Reading an antibody interface with trigger factor

The starting design is an antibody Fv that sits against the FKBP-type prolyl isomerase domain of trigger factor from Synechococcus sp., with both its heavy chain (HC) and its light chain (LC) in contact. All structures and outcomes here are computational predictions and may not reflect real binding.

Target: GDVAVVSFSGVFSDDKSAIEGGSANGLDVELEEGRMISGFVEGVVGMKPGDKKDVDCQFPDDYPEETCRGRKALFSISLDELKGRELP

Starting design: VH: QVQLQQSGPGLVKPSQTLSLTCGISGDSLTSSPSTANWLRQSPSRGLEWLGRTYPYSPGSNDYAVSMKSRITINPDTSRNQFSLQLNSVTPEDTAVYYCARMDILSKDEAPNSLHVWGRGTLVTVSS VL: QSVLTQPPSASGTPGQRVTISCSGSSSNIGRNTVNWYQQVPGKPPKLLIYYNNKRPSGVSDRFSGSKSGTSASLAISGLQSEDEADYYCEARDSSLKGYVFGGGTKLTVL

Residues are numbered sequentially along each chain. Binder residues carry the prefix HC or LC, and unprefixed residues belong to the target.

CDR-H3 lies at the center of the interface. HC L105 packs against F59 and makes backbone hydrogen bonds with I37 and Y63, while HC K107 and HC D108 pair with the backbone of G34. In CDR-H2, HC Y56 covers G21, S23, A24 and L27, and CDR-H1 reaches D28 and M36. The light chain meets the stretch from D62 to R69. Each candidate is compared with the parent sequence, meaning the best design so far.

The first candidate is HC I104G/N112E, and its predicted engagement of the target wanes. HC I104 packs against G21, whereas glycine only grazes Y63. The new glutamate still rests on P64 but brings negative charge to an acidic region. HC R52 and HC Y54 also lose their bonds to E20, although LC S94 gains one to E66. Lost packing and charge repulsion are both plausible causes.

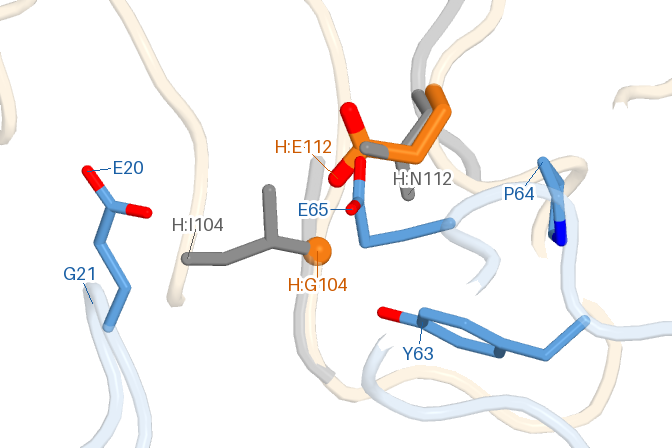
HC I104G/N112E near target E20, G21, Y63 and P64, with old side chains in gray, new ones in orange and target residues in blue. In every panel, a dashed line is a polar contact in that particular model; the text counts only contacts that most of the models share.

HC K107P leaves the Fv a much weaker binder in the prediction. The lysine packs on G34 and shares a backbone hydrogen bond with it, while the variant cannot be placed reliably on the target. Proline has no amide hydrogen and restricts backbone angles, so it probably disturbs this main-chain pairing.

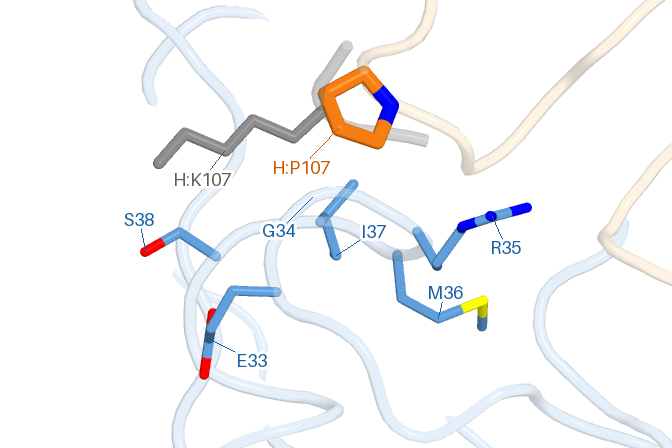
HC K107P beside target G34, R35, M36 and I37.

With HC L105P and LC N32D, the Fv is expected to bind far less tightly. No dependable binding arrangement emerges. Proline could compromise both the leucine's packing on F59 and its backbone bonds, while aspartate cannot donate the hydrogen bond that asparagine can offer the E66 backbone. Either replacement could be responsible.

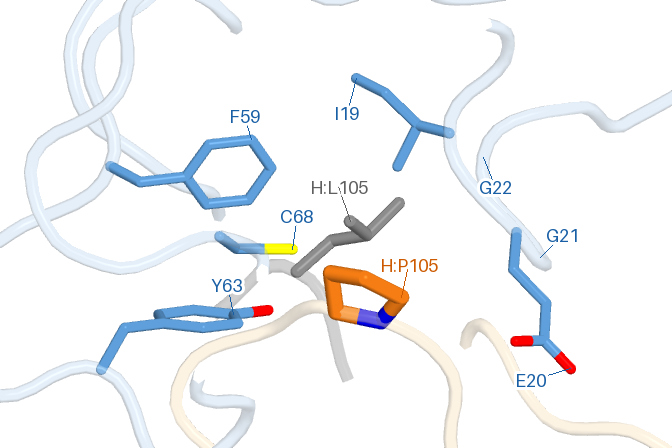
HC L105P near target G21, F59 and Y63.

Grafting HC S106D/D108Y onto the parent sequence greatly loosens its modelled grip. HC S106 lightly brushes the G34 to I37 loop, and HC D108 lies against G34. A new charge and a bulky ring may be hard to accommodate so near that backbone, but the variant's position is too uncertain to tell.

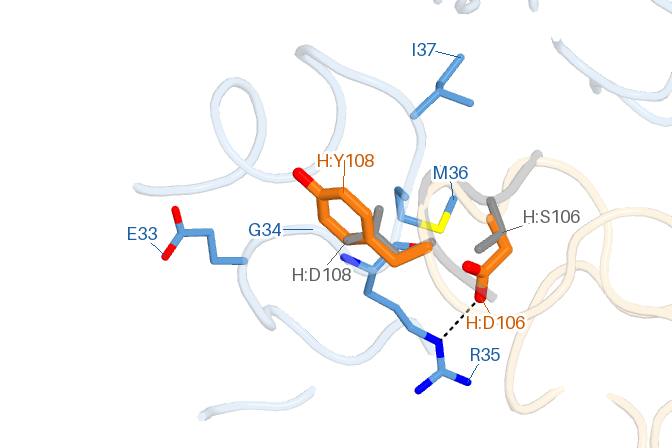
HC S106D/D108Y along target E33 to I37.

It would seem that HC T30S/K107P with LC T33D leaves predicted affinity much lower. The original residues contact D28, G34 and P64, respectively, and the variant finds no convincing placement. HC K107P is comparably damaging alone, so little can be learned about the other replacements.

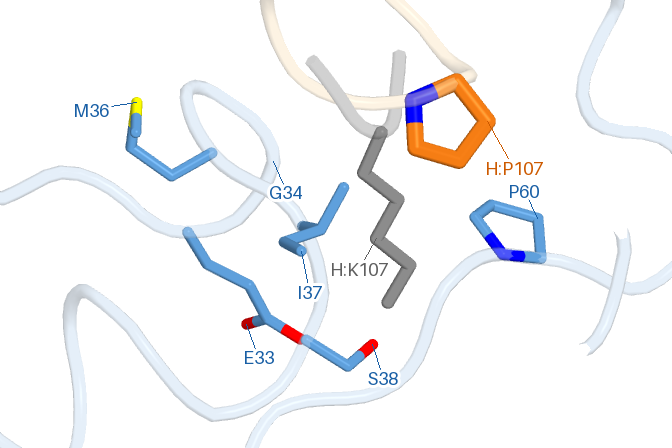
HC K107P near target G34, M36 and I37, with the variant laid onto the earlier design's pose.

For HC P111E with LC R31Y, computed engagement likely fades. The proline packs on Y63 and P64, and the arginine lies against E66. The new contacts are uncertain, but both replacements make the binder more negative opposite an acidic stretch, which may be unfavorable.

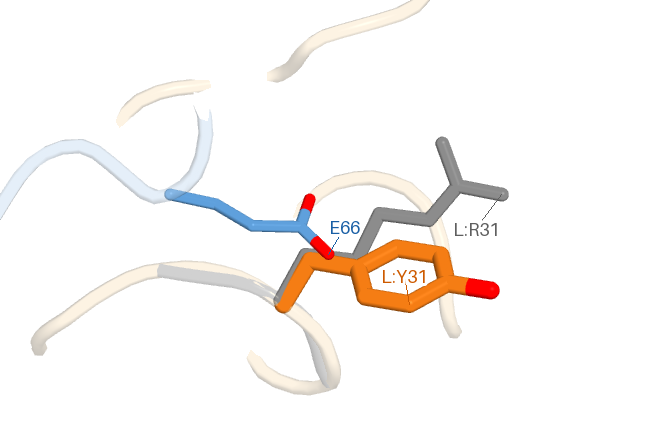
LC R31Y beside target E66, with the variant laid onto the earlier design's pose.

Engagement by the HC Y54W variant is predicted to fall sharply. Tyrosine hydrogen bonds to E20 and packs on G21, whereas the tryptophan variant has no trustworthy fit. The larger ring, which also lacks the hydroxyl, probably suits this close approach poorly.

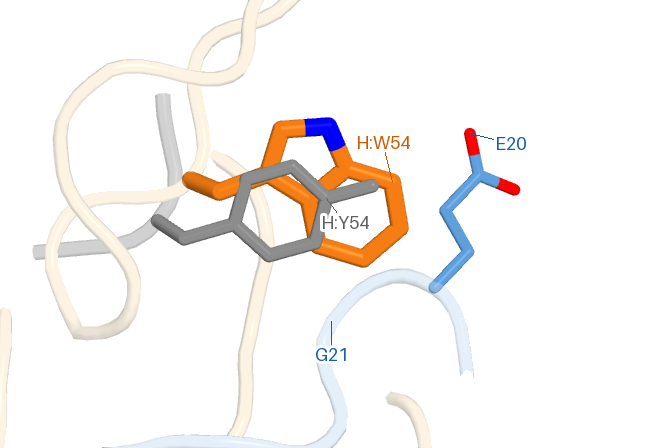
HC Y54W beside target E20 and G21.

HC E109K makes the Fv a much stronger predicted binder. The glutamate's salt bridge with R35 gives way to one between lysine and E32, and HC S106 gains a hydrogen bond to the R35 backbone. The bridges from HC R52 to E20 and from LC K54 to target D62 disappear. This exchange alone hardly explains so large a gain, and removing a negative charge near an acidic target may contribute. This candidate becomes the parent sequence.

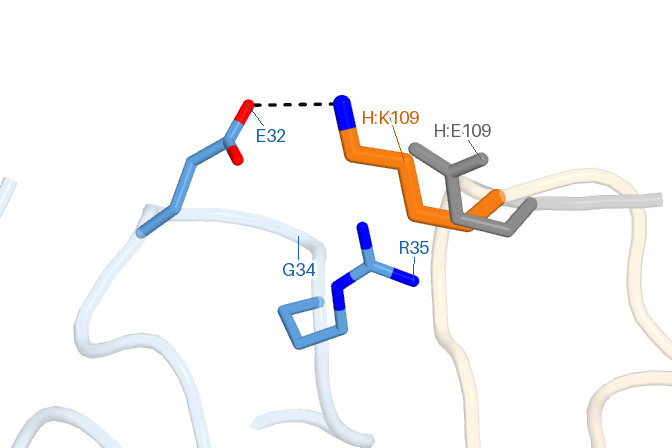
HC E109K near target E32, G34 and R35.

With HC S32F/S106T/K107P, binding is expected to be far less tight. Phenylalanine trades a backbone bond with D28 for packing on F8, L27 and M36, and threonine keeps the bond to R35. However, the backbone pairing of HC positions 107 and 108 with G34 is lost, as is the salt bridge to E32. The proline is the likeliest cause, given its effect alone.

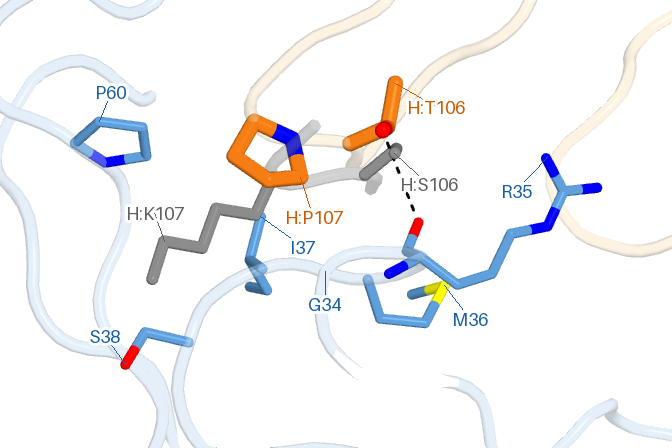
HC S106T/K107P along target G34 to S38.

Introducing HC K109P into the parent sequence loosens its predicted grip. The bridge to E32 disappears, and proline finds no lasting partner. HC L105 gains packing on F8 and F75, but HC S106 and HC K107 lose hydrogen bonds to the loop at G34. In this setting, the extra packing apparently does not repay the lost polar contacts.

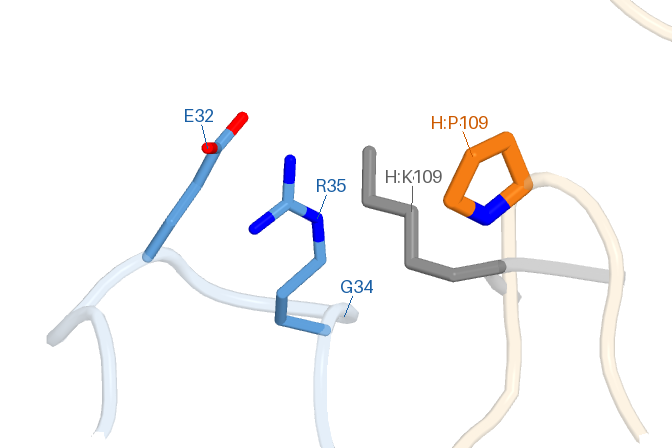
HC K109P near target E32, G34 and R35.

HC S32F/K107P with LC P56L appears to leave computed affinity much lower. HC S32 and HC K107 make backbone bonds with D28 and G34, while LC P56 has no regular target contact. The variant cannot be positioned with confidence, and proline at HC 107 again offers a sufficient explanation.

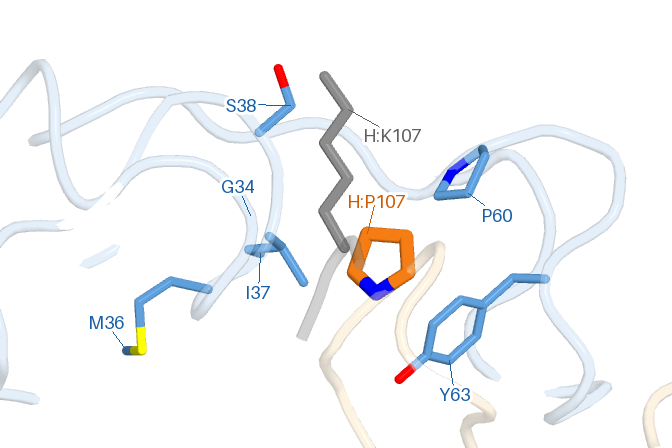
HC K107P near target G34, M36 and I37.

The HC S57N/K107P/K109P variant's modelled engagement likely fades a great deal. Asparagine merely packs on S23, where serine forms hydrogen bonds. Proline at HC 107 lies against M36 and I37, and both the G34 backbone pairing and the E32 bridge vanish. A restored bridge from LC K54 to target D62 does not seem to compensate.

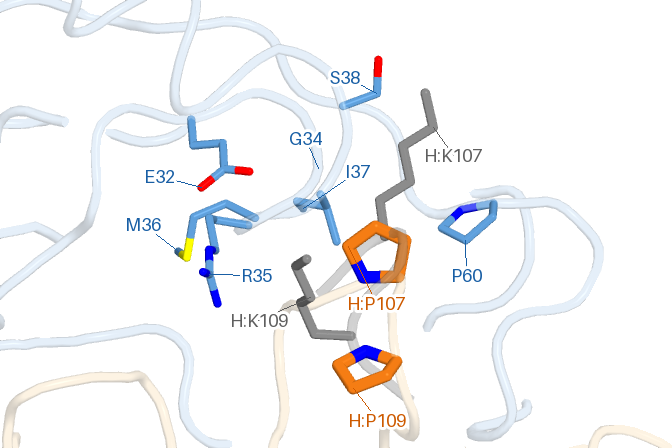
HC K107P/K109P near target E32, G34, M36 and I37.

With HC T30I/P111V and LC R92K, predicted engagement intensifies. The backbone bond with D28 passes from HC S32 to the new isoleucine, valine extends the packing on P64 to Y63, and lysine preserves the salt bridge with E65. HC L105 reaches F8, HC K109 now pairs with target D62, and HC S106 exchanges its bonds to G34 and R35 for one to Y63. Better nonpolar packing may help, but no single replacement can be credited. All three enter the parent sequence.

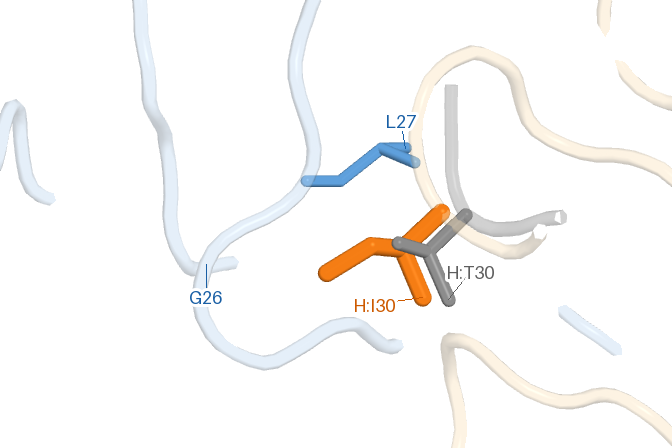
HC T30I near target G26 and L27.

HC S32Y/S106W yields a weaker binder, according to the prediction. Both rings pack on R35, which neither serine does, and HC K107 gains hydrogen bonds to G34 and R35. Yet HC L105 loses contact with F8. The added bulk may shift the leucine, so more contacts need not mean a better fit.

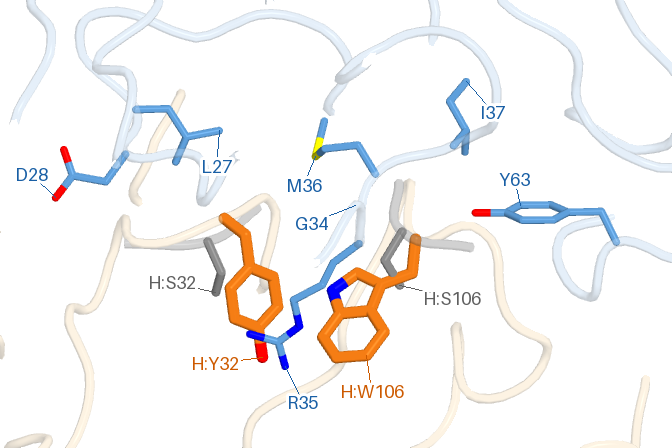
HC S32Y/S106W near target L27, R35 and Y63.

With HC I30G/S31M/Y56R, the Fv is expected to bind much less tightly, and its placement becomes unreliable. HC I30 bonds with D28 and HC S31 is only lightly involved, but HC Y56 covers a broad patch and hydrogen bonds with G21 and N25. Losing that flat ring is a reasonable suspect, although its effect is not isolated.

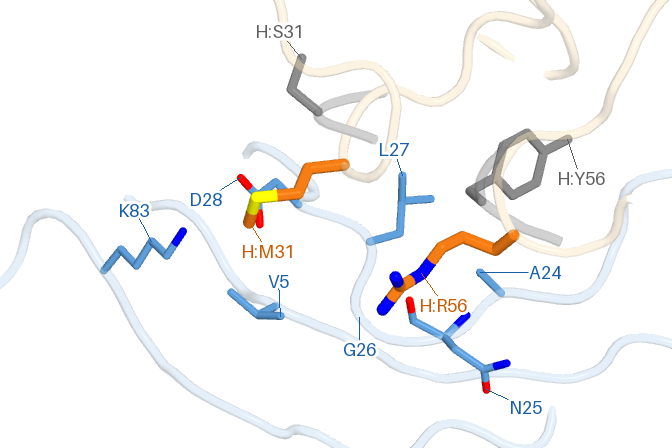
HC S31M/Y56R near target A24 to D28, with the variant laid onto the earlier design's pose.

Grafting HC S32F/K109P onto the parent sequence improves its predicted grip. Phenylalanine packs on R35 and M36, where serine only skims L27 and D28. Proline gives up the lysine's bridge to target D62 but stays against P64. HC L105 adds F75 and HC S106 regains the R35 backbone, while HC V111 loses its packing. HC K109P alone is unfavorable in an earlier parent, so the difference may lie in the phenylalanine or the changed background. Both replacements are kept.

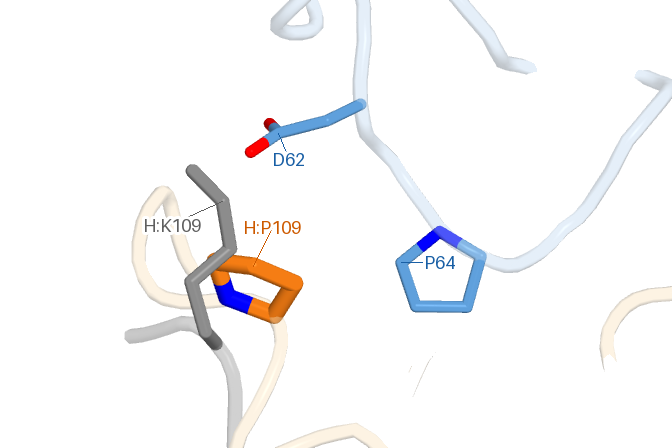
HC K109P beside target D62 and P64.

The best design overall thus carries HC T30I/S32F/E109P/P111V and LC R92K. It is predicted to bind far better than the starting design, through a confidently modelled interface.

Final design: VH: QVQLQQSGPGLVKPSQTLSLTCGISGDSLISFPSTANWLRQSPSRGLEWLGRTYPYSPGSNDYAVSMKSRITINPDTSRNQFSLQLNSVTPEDTAVYYCARMDILSKDPAVNSLHVWGRGTLVTVSS VL: QSVLTQPPSASGTPGQRVTISCSGSSSNIGRNTVNWYQQVPGKPPKLLIYYNNKRPSGVSDRFSGSKSGTSASLAISGLQSEDEADYYCEAKDSSLKGYVFGGGTKLTVL

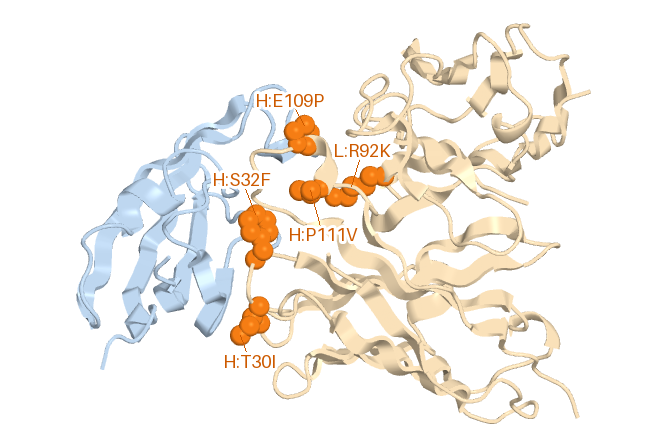
The whole final complex, with the target in pale blue, the binder in pale orange and side chains that differ from the start as orange spheres.

For this target, the predictions favor a CDR-H3 that places leucine at HC 105 against F8, F59 and F75 and follows the backbone from G34 to I37. That arrangement goes with a small serine at HC 106 and lysine at HC 107, where every proline-bearing candidate fares far worse. They also favor keeping tyrosine at HC 54 and HC 56, isoleucine at HC 104 and serine at HC 57, which together cover the surface from G21 to L27.

Around this core, the best prediction has phenylalanine at HC 32 against R35 and M36, and positive side chains at LC 54 and LC 92 facing target D62 and E65. At HC 109, lysine is preferred to glutamate, and proline is favorable only in combination. Tryptophan at HC 54 is disfavored, as, less certainly, are added negative charge and extra bulk at HC 106 or HC 108.